# Fitting a minibinder to an LmrA/YxaF-like domain

A helical surface that mixes nonpolar, polar and charged side chains poses a double problem: a binder must shield hydrocarbon from water without burying polar groups that lack partners. Here that surface belonged to an Actinomycetes protein containing a transcriptional regulator LmrA/YxaF-like C-terminal domain.

Target sequence: MREHLAGLPAENPVGLVDAFLATVRPVVEESAGGAGCAVAAVTVDTDSGELRTVAATAFDSWTETLADRLTAAGVGKDEAMDLATTLITLLQGAHVLCRAAGNIEPFDRMARAAAELVRSRFER

Starting 78-residue minibinder: MDDDDDDDDDRRRRRARRIAADLNLIALLMRLFNEFQFEIAEKARQNGGRISREELLEILKRFKERQEEYEEAEREAD

Predicted complex (target, then binder):
């Protein structure tokens, strides 16, 4: 029972990023392995400002939540926002690549690099 | 001394659960966003690559309602 808590995210940047990547991996894998189609060429009959606003709001929400956790883990506020933005950016890119490849390998490559970036910056 | 250790351990566990809940919320919202994109793409596929403003706004309304529902459930769990 107590051992399952040892696997929960730590309050340090390395542990938090590892937990984030592990938590979102199944979402990307489901998207890559499912019957989902690429949203490649959607034409809106009228101005798509509402779509951009919804997407921007969603991405901002995810990014801010992650940045808040990084700040709580001791990362400076601006750096936490930069790192969170970087992670969300890489995640979206990996998501696109995984859908195109039909497998999780692009995400796993991204995740290894992102984890190393964070370790290089924050370990010690 | 022992009581202090138990209190610190309980506080650590509560923080870890909140972190996990926040990360799980991001994952749920990502799934919801993927469903939203799929609905848009599917509607457009049925209409030669196009989606009307009305169809788009209806899908966006449902997405926002579901997003708020998930975020409210997360706040209640705190």
């Amino acid at each position: 029972m107590r051992e399952h808590l040892a696997g929960l995210p730590a309050e340090n940047p390395v542990g938090l990023v590892d937990a984030f990547l592990a938590t979102v991996r199944p979402v990307v894998e489901e998207s890559a392995g499912g019957a989902g189609c690429a949203v490649a060429a959607v034409t809106v009959d009228t101005d798509s400002g509402e779509l951009r606003t919804v997407a921007a709001t969603a991405f901002d929400s995810w990014t801010e939540t992650l940045a808040d956790r990084l700040t709580a883990a001791g990362v400076g506020k601006d750096e936490a926002m930069d790192l969170a933005t970087t992670l969300i950016t890489l995640l979206q890119g990996a998501h696109v690549l995984c859908r195109a490849a039909g497998n999780i390998e692009p995400f796993d490559r991204m995740a290894r690099a992102a984890a190393e970036l964070v370790r290089s910056r924050f370990e010690r | 001394m022992d009581d202090d250790d138990d209190d610190d351990d309980d506080r650590r566990r509560r923080r870890a659960r909140r972190i996990a809940a926040d990360l799980n919320l991001i994952a749920l919202l990502m799934r919801l966003f993927n469903e939203f994109q799929f609905e848009i793409a599917e509607k457009a596929r049925q209409n030669g690559g196009r989606i009307s403003r009305e169809e788009l706004l209806e899908i966006l309304k449902r997405f926002k309602e579901r997003q708020e529902e998930y975020e409210e459930a997360e706040r209640e769990a705190d």

All structures, and all gains, losses or ties in binding, were computed rather than measured. Each mutant was built from the working design and replaced it only if predicted to be better. Target residues are labelled as such, and all others belong to the binder.

## The first helix and the start of the second

The first mutant combined M30L and R53N. Met30, on the first helix, had nestled among target Val24, Val27, Trp62 and Leu91, while Arg53, on the second, touched target Thr46 and formed a salt bridge with target Glu50. With both substitutions in place, the binder was predicted to bind worse. The branched Leu30 no longer reached target Val24, and Asn53 traded the salt bridge for a hydrogen bond to target Thr46. Either loss could have been responsible.

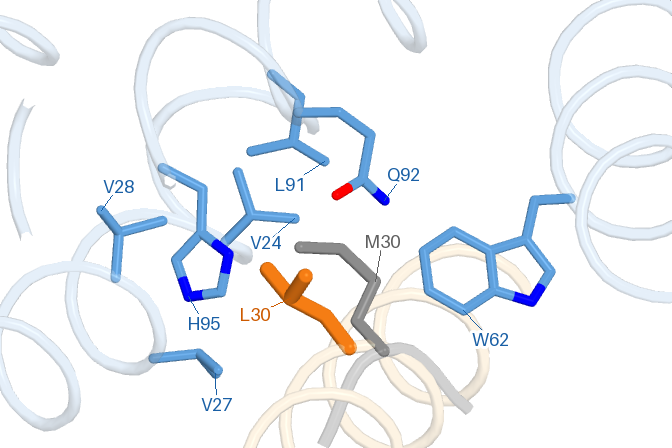
M30L is shown near target Val24, Val27, Trp62 and Leu91, with the old side chain gray, the new one orange and target residues blue. Each close-up shows one of several predicted models, with close polar atoms joined by dashes; some don't hold up in repeat predictions, and the text doesn't count them.

M1S, A16N and N24Q altered peripheral positions: Met1 had no lasting contact, Ala16 grazed target Leu8 and Pro9, and Asn24 grazed target Thr23. Carrying them, the binder was expected to be about as strong as the working design. The replacements also made glancing contacts at most, which probably explained the tie.

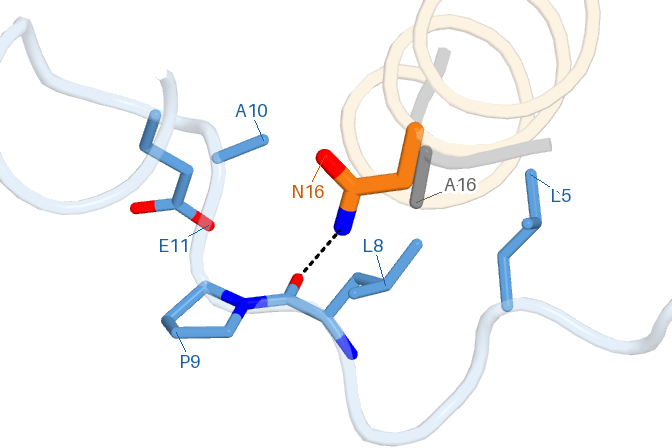
A16N is shown beside target Leu8, Pro9, Ala10 and Glu11.

L29N, M30E and R53G changed Leu29, which leaned on target Trp62, along with the enclosed methionine and salt-bridging arginine. The complex was predicted to be less stable. Asn29 kept its contact, Glu30 hydrogen-bonded to target Gln92 and His95 but left target Val24 and Trp62, and Gly53 lost the salt bridge. The new bonds may not have repaid the cost of moving a carboxylate out of water.

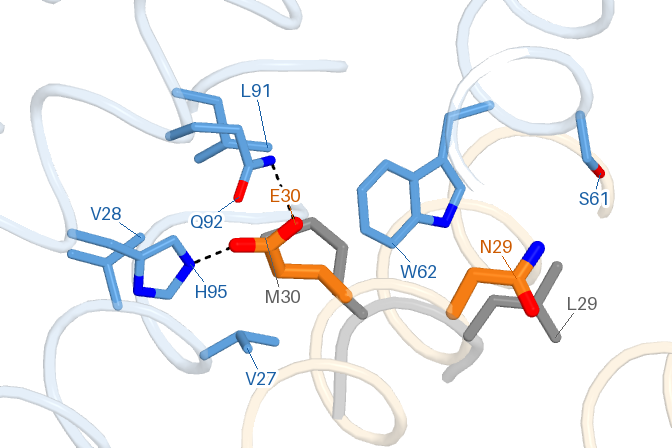
M30E and L29N are shown with target Val27, Trp62, Gln92 and His95.

N34S and R53Y replaced Asn34, which hydrogen-bonded to target Arg99, and the arginine paired with target Glu50. The modelled interface was far less stable, and no reliable binding arrangement emerged. Serine is shorter than asparagine and tyrosine lacks arginine's charge, so both polar links may have suffered.

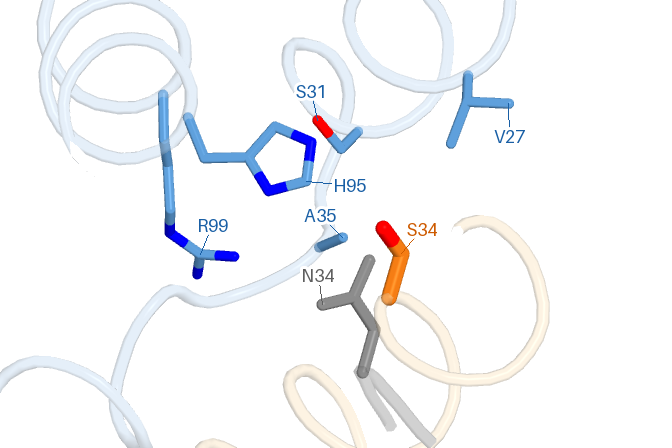
N34S is shown near target Ser31, His95 and Arg99.

## The connecting loop and its flanking helices

L23Q, G49W, I51Y and S52N came together. Leu23 had rested on target Leu16, Ala19, Phe20 and Thr23. In the loop, Gly49 and Ile51 made backbone hydrogen bonds to target Thr43, while Ser52 skimmed target Asp45. Predicted affinity fell sharply, and the binder could not be placed reliably. An amide in nonpolar surroundings or bulky rings in the loop could each have contributed.

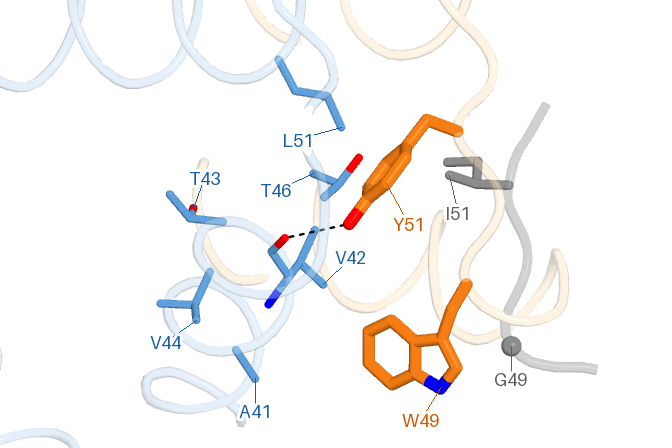
I51Y and G49W are shown along target Val42, Thr43 and Val44.

Another mutant joined R13D and A27I to M30N and R53G. Unlike the well-engaged Met30 and Arg53, Arg13 had no stable partner, and Ala27 only brushed target Thr23 and Val27. It was computed to bind worse than the working design. Ile27 gained packing against target Phe20, Thr23, Val24 and Val27, but the binder shifted, Asn30 lost both valines, and Gly53 lost the salt bridge. Added packing apparently could not compensate.

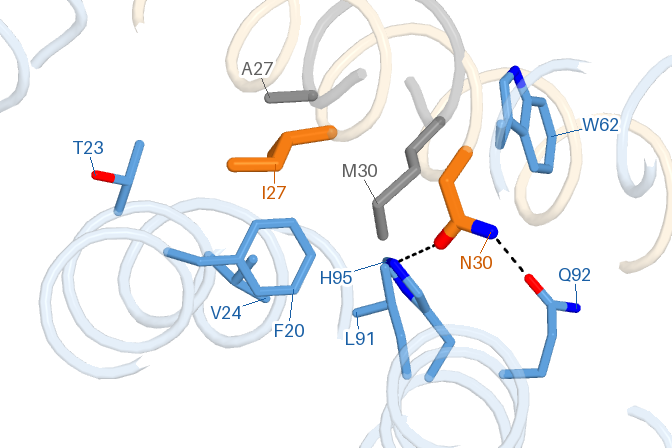
M30N and A27I are shown with target Phe20, Val24, Trp62 and His95.

A20F enlarged an alanine that grazed target Pro9, and L56V shortened a leucine lying against target Val44 and Leu51. With this pair in place, predicted binding worsened. Phe20 found little to touch, Val56 lost target Val44, and the backbone bond from Ile51 to target Thr43 disappeared, suggesting a loosened loop.

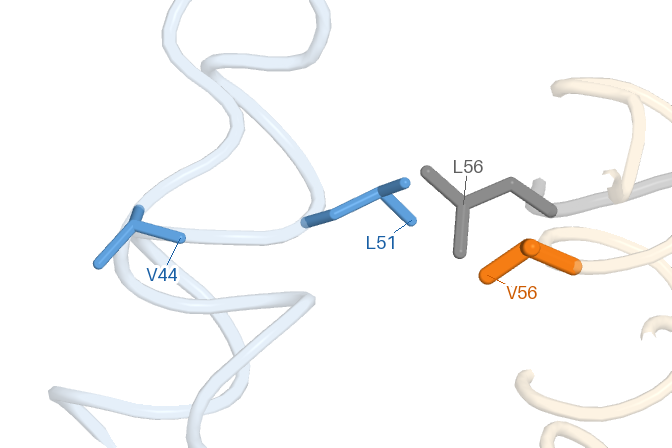
L56V is shown beside target Val44 and Leu51.

## Along the paired helices

A16N returned alongside L29Q and F63Y. Ala16 had been peripheral, Leu29 touched target Trp62, and Phe63 covered target Val54 and Ala58. This mutant was predicted to be a stronger binder and became the working design. Gln29 kept its packing and added a hydrogen bond to the tryptophan, whose indole NH can donate to an amide oxygen. Asn16 stayed peripheral and Tyr63 held only target Val54, making that bond a plausible, though unisolated, cause.

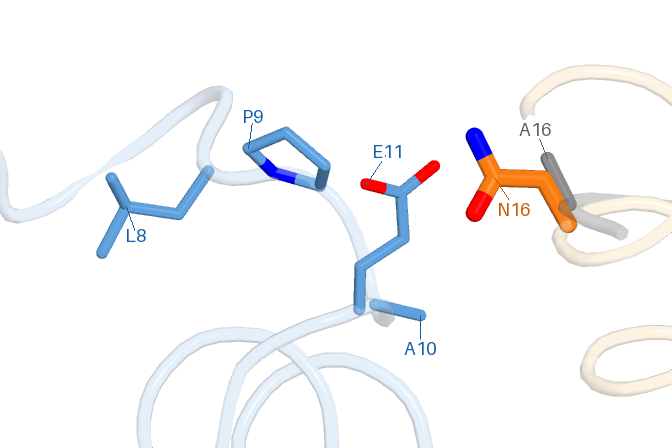
A16N is shown near target Pro9, Ala10 and Glu11.

I19V, L23V, Q29V and R53D followed. Ile19 had touched target Ala10 and Arg69, Leu23 and Gln29 held their earlier contacts, and Arg53 now merely skimmed target Thr46. The complex was expected to be far less stable, with no trustworthy structure. Three valines, short and relatively poor at forming helices, may have undermined the binding face.

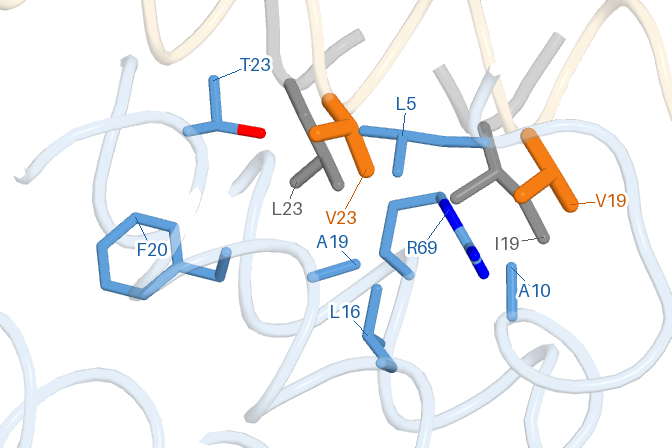
L23V and I19V are shown with target Ala10, Leu16, Phe20 and Arg69.

I19A trimmed the same isoleucine, while R50H changed a loop residue that now lacked a regular partner. The modelled interface was more stable, and both substitutions were kept. Ala19 made only fleeting contacts and His50 no lasting ones, although Asp22 gained packing against target Arg69. The contacts did not clearly explain the gain.

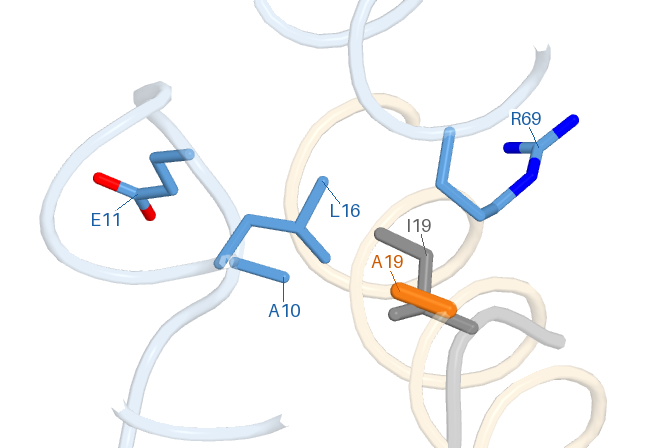
I19A is shown near target Ala10, Leu16 and Arg69.

L23V, A27I and A41L shortened the leucine beside target Phe20 and enlarged two alanines with little or no target contact. Predicted affinity dropped steeply, leaving no dependable structure. As in the other mutants that replaced Leu23, lost nonpolar packing was a reasonable suspect.

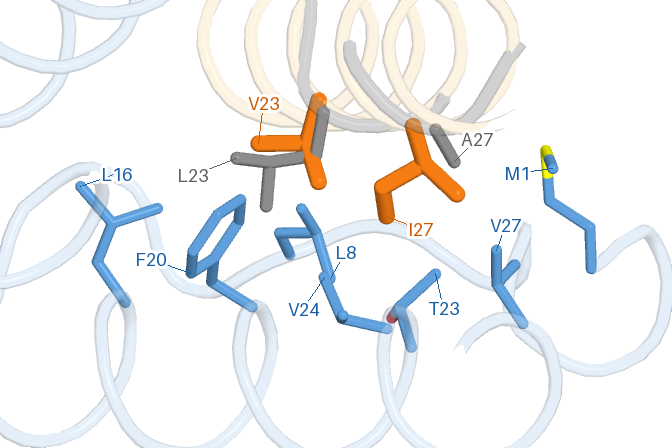
L23V and A27I are shown with target Leu16, Phe20, Thr23 and Val27.

D2S, A20M, L60I and Y70L changed Leu60, which touched target Val54, and three residues without persistent contacts. The mutant was computed to bind better and became the working design. Met20 reached target Pro9, and Ile60 touched target Glu50 as well as Val54. Flexible methionine may have fitted where rigid phenylalanine had not, though its contribution was not isolated.

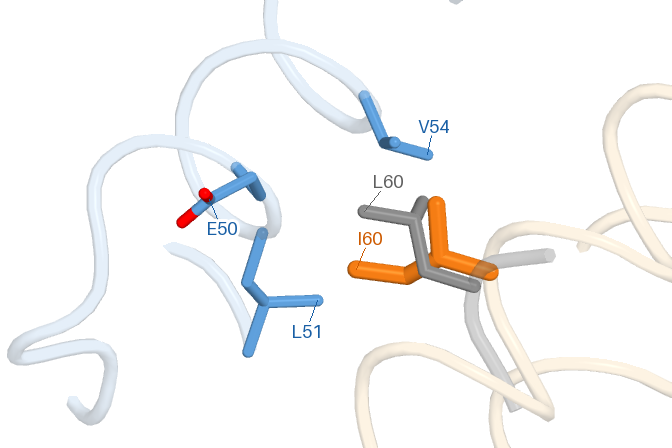
L60I is shown beside target Glu50, Leu51 and Val54.

## Polar contacts and outward-facing positions

R15A and N24Q replaced an arginine paired with target Glu11 and the asparagine grazing target Thr23. With these in place, predicted binding was about the same. Ala15 lost the salt bridge, and Gln24 remained marginal. Water competes well for exposed charges, so that bridge was probably worth little.

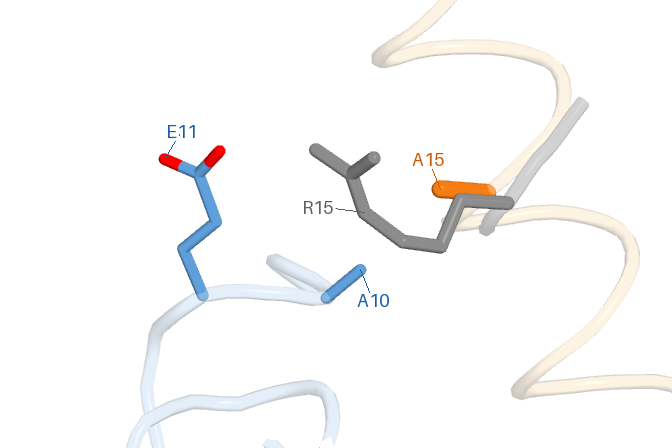
R15A is shown with target Ala10 and Glu11.

Q29T, R31E, N34P and Q37E altered a polar stretch. Gln29 had bonded to target Trp62, Arg31 to target Glu30, and Asn34 to target His95 and Arg99, with Gln37 brushing that arginine. The mutant was predicted to be a far weaker binder and had no credible placement. Proline may have disrupted the helix, and Glu31 may have repelled target Glu30.

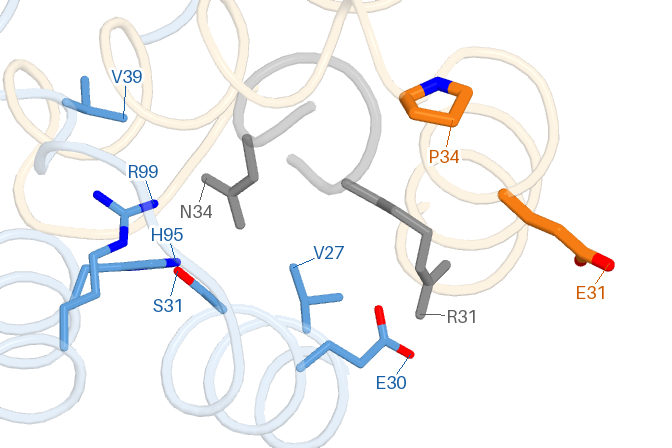
R31E and N34P are overlaid on the working design's pose near target Glu30, His95 and Arg99.

D7G and N47Q changed first-helix residues that had no lasting target contact. The complex was expected to be about as stable as before. Neither replacement found a partner, which presumably left the interface undisturbed.

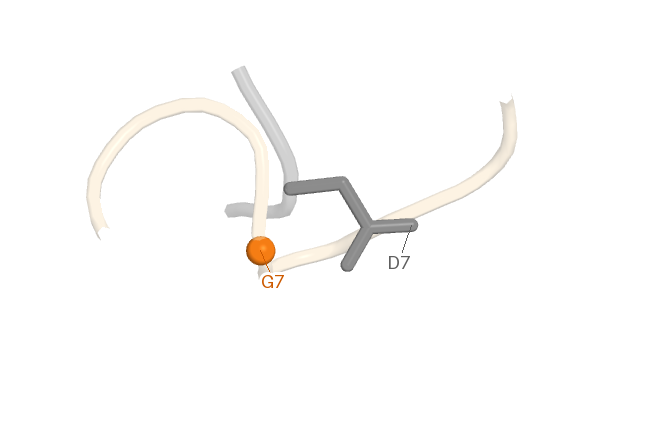
D7G is shown with no target residue close enough to draw.

R15A and N24Q were then combined with L32G, at a leucine that did not engage the target. The modelled interface was about equally stable. Gly32 remained unengaged, and Met30 gained contact with target His95. Glycine often weakens helices, but it seemed tolerated here.

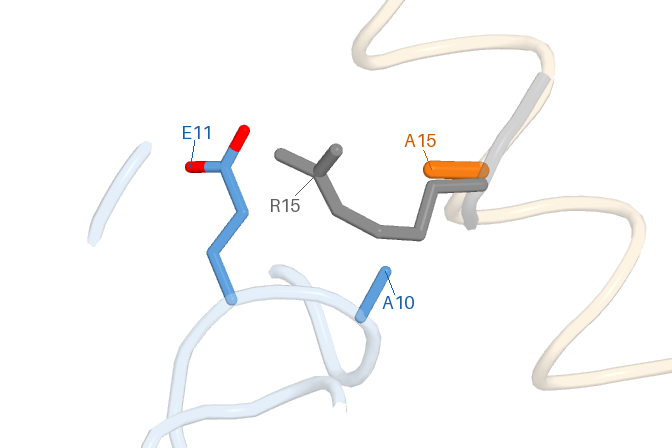
R15A is shown beside target Ala10 and Glu11.

R15A and N24Q also appeared with N16Q and A21L. Asn16 by now rested on target Leu8, whereas Ala21 had no partner. The combination was predicted to leave affinity about unchanged. Gln16 added packing against target Pro9 and Ala10 and a hydrogen bond to the latter's backbone, but such edge contacts may have barely repaid the cost of ordering a longer side chain.

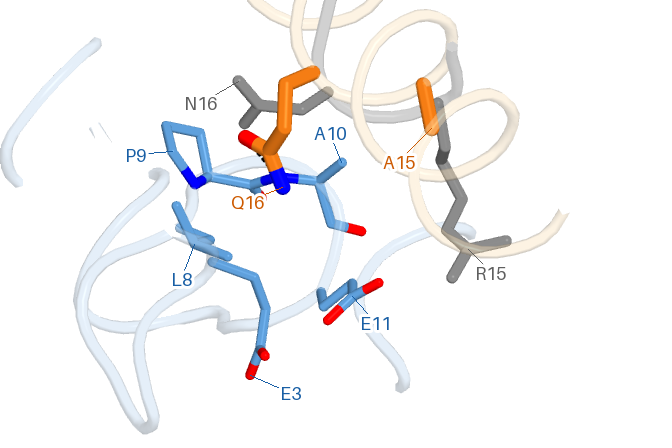
N16Q and R15A are shown with target Leu8, Pro9, Ala10 and Glu11.

R15A, L28A, F38A and R53K replaced the arginines paired with target Glu11 and Glu50, the unengaged Leu28, and Phe38, which skimmed target Ala35. The mutant was computed to bind much like the working design. None of the replacements held a firm contact, suggesting that both salt bridges were dispensable in this background.

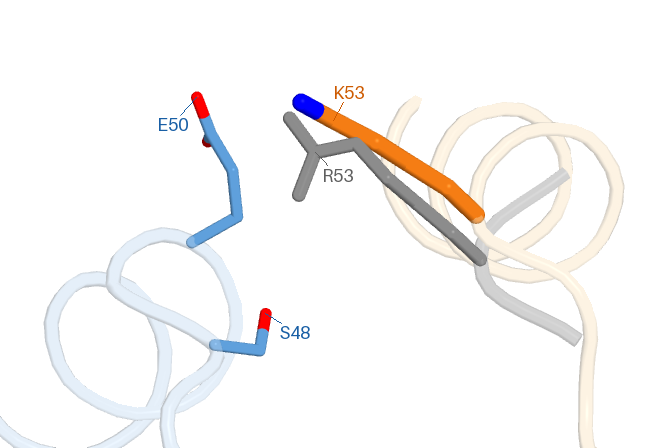
R53K is shown near target Ser48 and Glu50.

## The whole interface

The best design carried A16N, L29Q, F63Y, I19A, R50H, D2S, A20M, L60I and Y70L, and was predicted to bind far better than the starting minibinder.

Final sequence: MSDDDDDDDDRRRRRNRRAMADLNLIALQMRLFNEFQFEIAEKARQNGGHISREELLEIIKRYKERQEELEEAEREAD

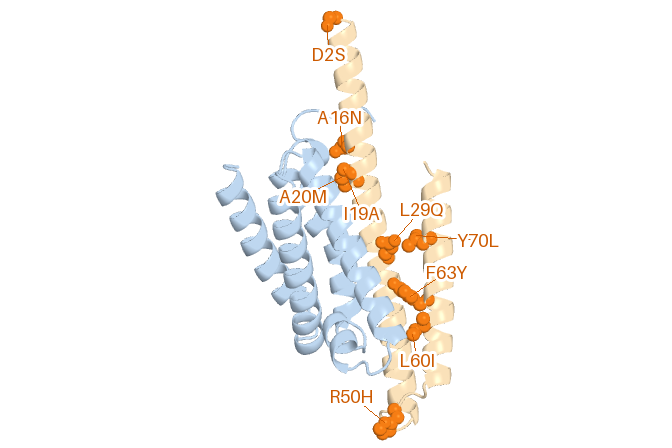
The final complex is shown with the target pale blue, the binder pale orange and the substituted side chains as orange spheres.

The predictions favored a nonpolar stripe of Leu23, Ile26, Met30, Phe33 and Phe36 across the surface around target Phe20, Trp62 and Val54, supported by Leu57, Ile60 and Tyr63 on the second helix. Beside it, they favored amides at binder positions 29 and 34, bonding to target Trp62, His95 and Arg99, and retained Asp22 and Arg31 opposite complementary charges. A small residue at binder position 19 and methionine at 20 accompanied gains, while the salt bridges of Arg15 and Arg53 appeared optional.

The predictions disfavored mutants that shortened Leu23 or made it polar, replaced Met30 or Asn34, reversed the charge of Arg31, trimmed Leu56 or crowded the loop with aromatic rings. Because substitutions always came in groups, each of these single-position preferences remained an inference.